Engineer: A histidine sits among the lysines and hydrophobic side chains on one face of my target, a bacterial four-helix bundle protein.

Target: MNYEELNVFKESHKFVLEIYKITETFPNEEKFRLVDQLIRASYSIPSNIAEGNSRNTTKDYINYLYNARGSANEIKYFLLLSKDLGYISMERYLELKTKIEDIIKMLNGLINSLKRKI

Starting 70-residue minibinder: EVELSSEELLEFMEEFRREIAEEVGGLSPEELREFVDSEEFDRRFNRAFARFKRRLRREREEEEEEGEEQ

Predicted complex (target, then binder):
Amino acid sequence: MNYEELNVFKESHKFVLEIYKITETFPNEEKFRLVDQLIRASYSIPSNIAEGNSRNTTKDYINYLYNARGSANEIKYFLLLSKDLGYISMERYLELKTKIEDIIKMLNGLINSLKRKI
Amino acid sequence: EVELSSEELLEFMEEFRREIAEEVGGLSPEELREFVDSEEFDRRFNRAFARFKRRLRREREEEEEEGEEQ
């Protein structure tokens, strides 16, 4: 795992920690609904980066990174929903949205770099 | 340099999570944000990762030695 790969992995892990923390305050009714969806989507990002990095072909690696990006986009919707339902503030929503958008940019950069190798 | 499998990388993630669990568990959401954005977090993450890779390299060398002693 090179420096760019480690950096996107590290930032995605930081994001997972934040999601675990903020969802502690969500209503219990959401535990197996919105909370579960947020946690699963957030964990999927570093999980797909790790799995992709261990693949034998660059094409397979790119496909795993597409999956990570898809999960990041799902999180954008779940964060908006969390804000609209009143579970997180507008300010907190904007902070988390910016972080996930930065992760998407990092994923896109890595994907584009890998595409130049095939 | 040591390449990690998916399982080894996830093992590192759990290990690091446990290492910082007491500190993270006591933080408010705002305090956690400040912690993960801090240079201290980055230094601890990088140090833990380097330590994990050194341990993994040593374990792989020991496995090779055991295989040769037959």
């Amino acid at each position: 795992m090179n420096y760019e790969e480690l950096n996107v992995f590290k930032e995605s892990h930081k994001f997972v920690l934040e999601i675990y923390k903020i969802t502690e305050t969500f209503p219990n009714e959401e535990k197996f609904r919105l909370v579960d969806q947020l946690i699963r989507a957030s964990y999927s990002i570093p999980s797909n980066i790790a799995e992709g990095n261990s693949r034998n072909t660059t094409k397979d690696y790119i496909n795993y990174l597409y999956n990570a990006r898809g999960s990041a986009n799902e999180i954008k919707y779940f964060l908006l929903l969390s804000k609209d339902l009143g579970y997180i503030s507008m300010e907190r929503y904007l902070e988390l949205k910016t972080k996930i958008e930065d992760i998407i940019k990092m994923l896109n950069g890595l994907i584009n770099s890998l595409k130049r190798k095939i | 340099e040591v390449e990690l499998s998916s399982e080894e990388l996830l093992e590192f993630m759990e290990e690091f999570r446990r290492e910082i669990a007491e500190e993270v568990g006591g933080l408010s959401p705002e305090e956690l944000r400040e912690f993960v954005d801090s240079e201290e977090f980055d230094r601890r993450f990088n140090r833990a990762f380097a330590r994990f890779k050194r341990r993994l390299r040593r374990e792989r060398e020991e496995e090779e030695e055991e295989g040769e002693e037959q």

Analyst: That is the target's H13. Every structure and binding outcome here comes from computation, not experiment.

Engineer: The first step is F to L at position 45, in the binder's third helix. Does it hurt binding?

Analyst: The starting design has no reliable placement on the target, so none of its residues has known partners. Yes, predicted binding worsens. The variant is unplaced too, leaving no contacts to explain why.

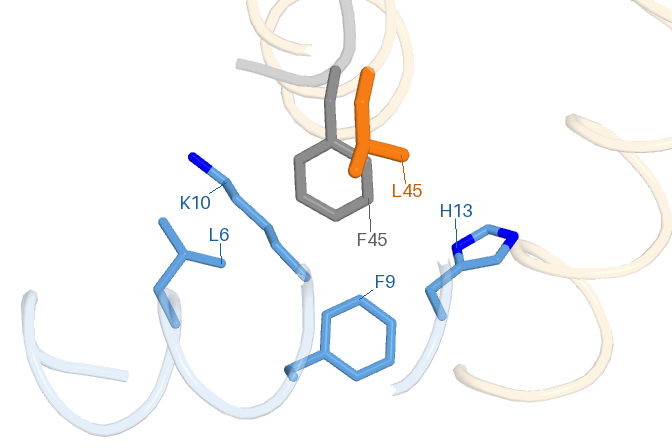
F to L at position 45 near target F9, K10 and H13, with the old side chain gray, the new one orange and target residues blue. Throughout, dashed lines are the polar contacts of just the one model drawn; the description keeps to bonds found in a majority of the models.

Engineer: Is L to K at position 9, in the first helix, worth synthesizing for tighter binding?

Analyst: Probably not; predicted binding looks unchanged. The lysine does lie against target M1 and A50 and hydrogen-bonds to N53 and S54, but with no overall gain.

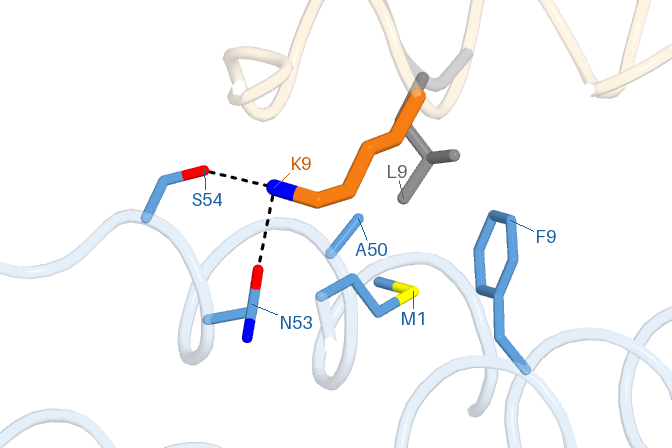
L to K at position 9, with target M1, A50, N53 and S54.

Engineer: Is the binder improved by M to R at position 13, L to Y at 32 and F to W at 45, one per helix?

Analyst: It appears not; modelled binding worsens. No dependable pose emerges, and the three edits cannot be separated.

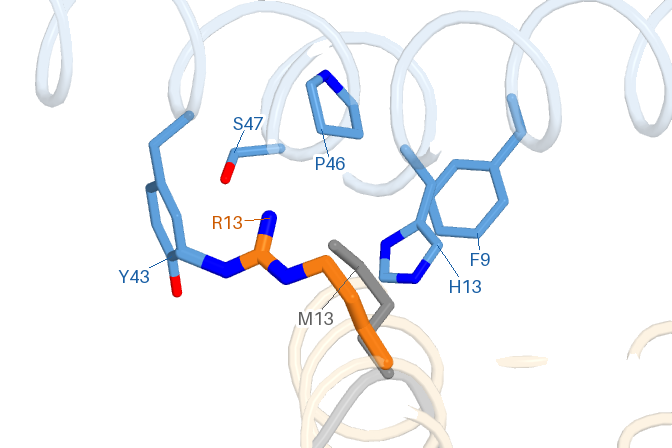
M to R at position 13, with target F9, H13, Y43 and P46.

Engineer: Does combining S to N at position 6, D to N at 42 and F to L at 45 hurt?

Analyst: Yes, in the prediction, and the placement stays uncertain. Leucine at 45 is unfavorable alone, so the asparagines need not be responsible.

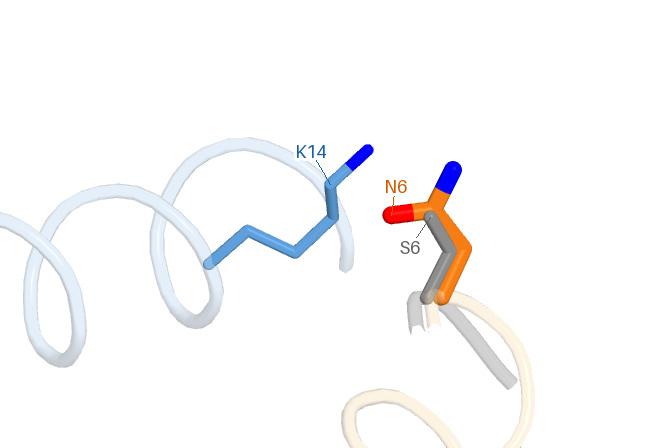
S to N at position 6 near target K14, with the old binder overlaid on the new pose.

Engineer: Is F to W at position 49, in the third helix, worth making?

Analyst: Probably not; computed binding holds level. The larger ring still leaves the binder without a defined position.

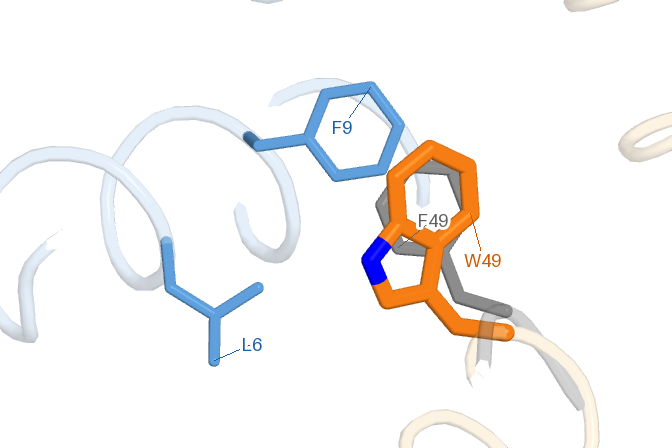
F to W at position 49 near target L6 and F9, with the old binder overlaid on the new pose.

Engineer: Does L to M at position 9 improve things?

Analyst: It appears not; predicted binding stays put. Methionine rests against target F9 and A50, a reasonable hydrophobic match, yet does no better than leucine.

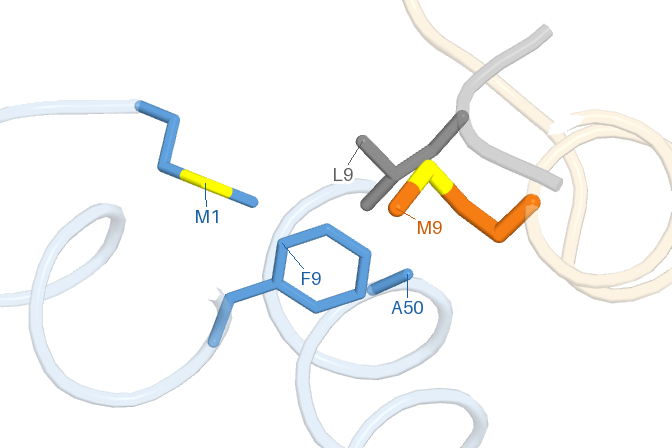
L to M at position 9, with target M1, F9 and A50.

Engineer: Do S to Y at position 6, L to F at 9 and L to W at 32 hurt?

Analyst: Yes, expected binding falls. All three add bulk, but without a trustworthy pose, crowding is only a guess.

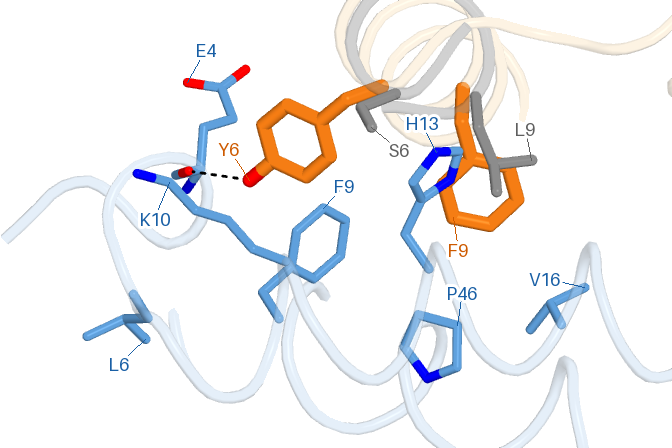
S to Y at position 6 and L to F at 9 near target L6, F9 and H13, with the old binder overlaid on the new pose.

Engineer: Would you synthesize L to Y at position 9 with D to Q at 42 and F to V at 49?

Analyst: No, it is predicted to bind worse. Its placement is unresolved, so the cause is too.

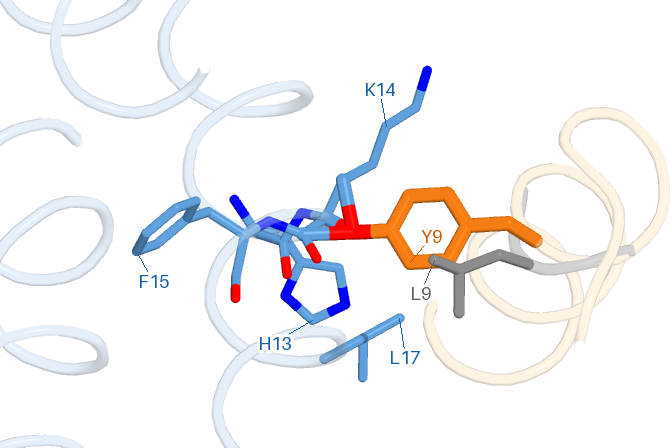
L to Y at position 9 near target H13, K14 and L17, with the old binder overlaid on the new pose.

Engineer: Is the binder improved by S to R at position 6, F to L at 45 and F to I at 49?

Analyst: It appears not; modelled binding declines, again without a settled pose. Losing two aromatic rings may matter, though the edit at 45 could suffice.

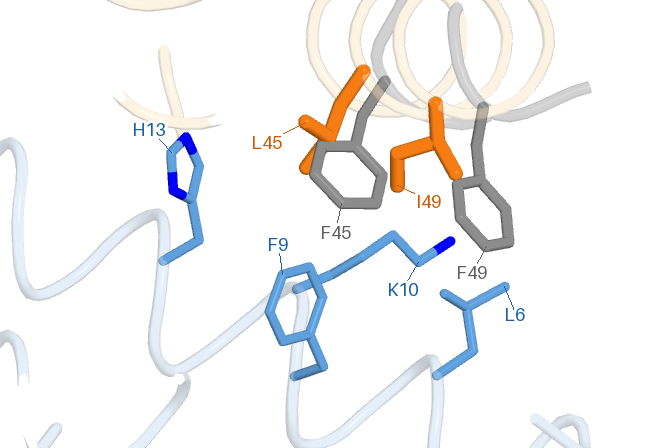
F to L at position 45 and F to I at 49, with target L6, F9, K10 and H13.

Engineer: Still on the starting design, do S to A at position 6, V to I at 36 and F to Y at 45 hurt?

Analyst: No, predicted binding improves greatly, making this the best design so far. Binder A6 now nestles against target A50 and E51. Binder I36, in the second helix, leans on target K14 and E18, with a backbone hydrogen bond to K14. Binder Y45 lies against target K10 and H13 and hydrogen-bonds to the histidine. Tyrosine keeps the ring while adding a hydroxyl, and the other edits add hydrophobic character. Any of these could help; none is isolated.

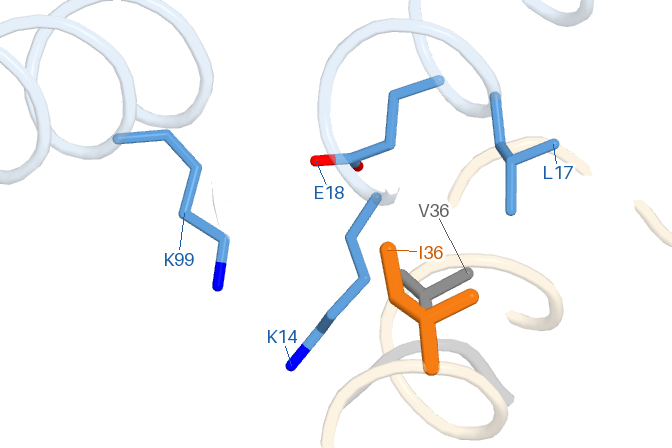
V to I at position 36, with target K14, L17 and E18.

Engineer: Building on that, are L to R at position 10 and F to M at 16 worth synthesizing?

Analyst: Binder L10 touches target Y43 and S47, and binder F16 touches H13. Probably not; predicted binding is similar. The arginine hydrogen-bonds to target S47 and forms a salt bridge with E51, while methionine keeps the H13 contact. Those polar gains may be offset by lost packing and by binder D42 approaching the like-charged target E11.

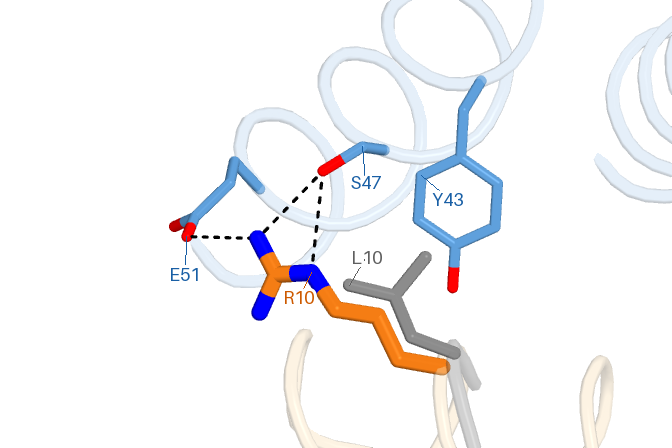
L to R at position 10, with target Y43, S47 and E51.

Engineer: Is it improved by V to I at position 24 and P to E at 29?

Analyst: Binder V24 has a backbone hydrogen bond to target K21. Binder P29 touches K21 and R92, with a backbone hydrogen bond to R92. It appears not; computed binding barely moves. Isoleucine keeps the K21 bond. Glutamate pairs with target R92 but also nears the negative E18, so attraction and repulsion may cancel. Neither edit stays.

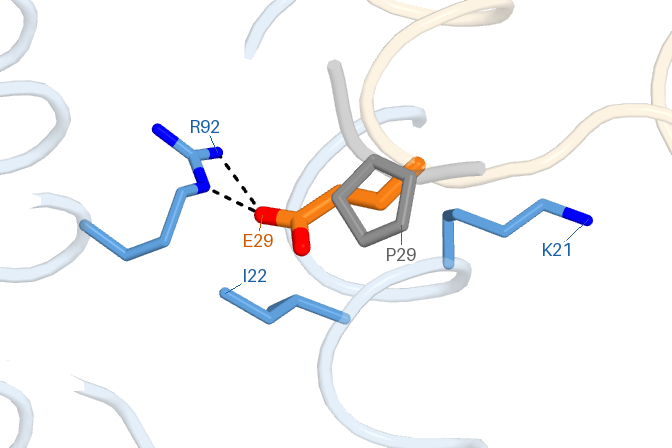
P to E at position 29, with target K21, I22 and R92.

Engineer: Do L to A at position 9, R to A at 33 and Y to L at 45 hurt?

Analyst: Binder L9 sits against target M1, F9 and A50. Binder R33 forms a salt bridge with target E18, though close to the positive R92 and K99, and binder Y45 holds K10 and H13. Yes, predicted binding drops sharply, and the pose becomes unreliable. Stripping hydrophobic bulk, a charge pair and a hydrogen bond together probably removes too much support.

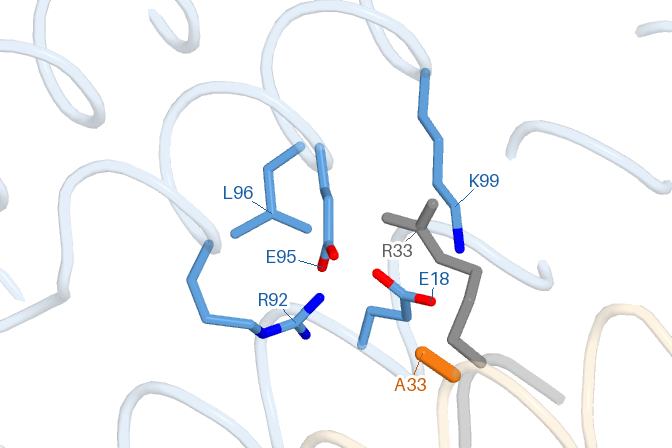
R to A at position 33, with target E18, R92 and K99.

Engineer: Is G to E at position 25 with R to E at 43 worth making?

Analyst: Binder G25 bonds to target K21 through its backbone; binder R43 has no lasting partner. Yes, likely worth it: predicted binding improves, and this becomes the best design so far. Binder E25 keeps that bond, E43 still has no regular partner, and binder D37 loses a salt bridge to target K14, so contacts don't explain the gain. Added negative charge may suit this lysine-rich face, or glutamate may steady the helix better than glycine.

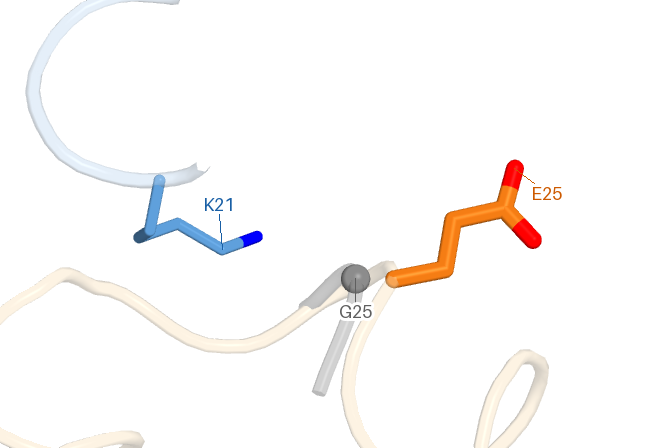
G to E at position 25, with target K21.

Engineer: Is that design improved by I to L at position 20 and Y to R at 45?

Analyst: Binder I20 only grazes target L17, while binder Y45 engages K10 and H13. It appears not; modelled binding is far worse, and the binder loses its defined placement. I suspect the arginine, which replaces the ring with positive charge near target K10 and K14, but the edit at 20 could contribute.

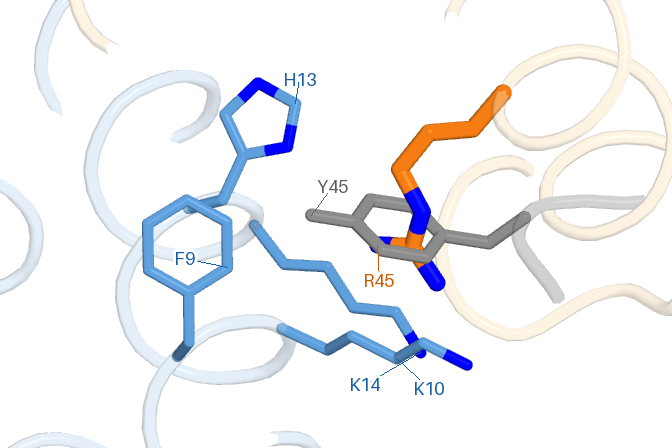
Y to R at position 45, with target K10, H13 and K14.

Engineer: Does R to T at position 17, in the first helix, hurt?

Analyst: Binder R17 lies across target L17 and Y20. No, it helps predicted binding, and the edit stays. Threonine hydrogen-bonds to target H13, while binder L10 gains contact with A50 and binder R33 regains packing against E18. A short, neutral side chain may let the helix seat more snugly.

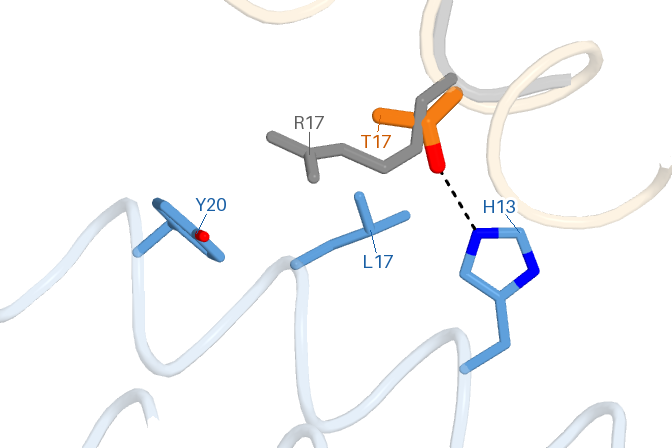
R to T at position 17, with target H13, L17 and Y20.

Engineer: Which design is best overall?

Analyst: That last one, with a well-defined modelled interface and far better predicted binding than the start. It carries A6, T17, E25, I36, E43 and Y45.

Final sequence: EVELSAEELLEFMEEFTREIAEEVEGLSPEELREFIDSEEFDERYNRAFARFKRRLRREREEEEEEGEEQ

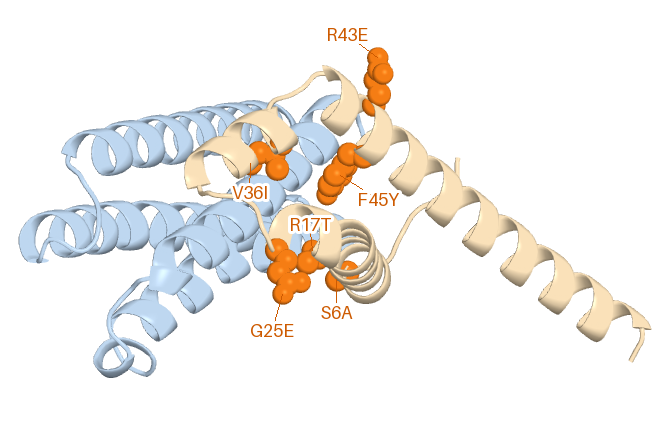
The final complex, target pale blue and binder pale orange, with side chains that differ from the start as orange spheres.

Engineer: So what does this target want?

Analyst: The predictions favor surrounding target H13 with hydrogen-bonding side chains, binder T17 and Y45, and hydrophobic ones, M13 and F16. Small A6 and the leucines at 9 and 10 cover target A50, while binder L32 and I36 pack along the stretch from K14 to K21. Charge pairs complete the interface: binder D42 with target K10 and K14, R33 with E18, and D37 with K99. Extra acidity at 25 and 43 is favored as a pair.

Avoid leucine at 45, and be wary of arginine there or at 17. Enlarging several residues together, or trimming 9, 33 and 45 together, also fares poorly, though grouped edits leave individual blame uncertain. New salt bridges from 10 or 29 bring no predicted net gain in the combinations tried.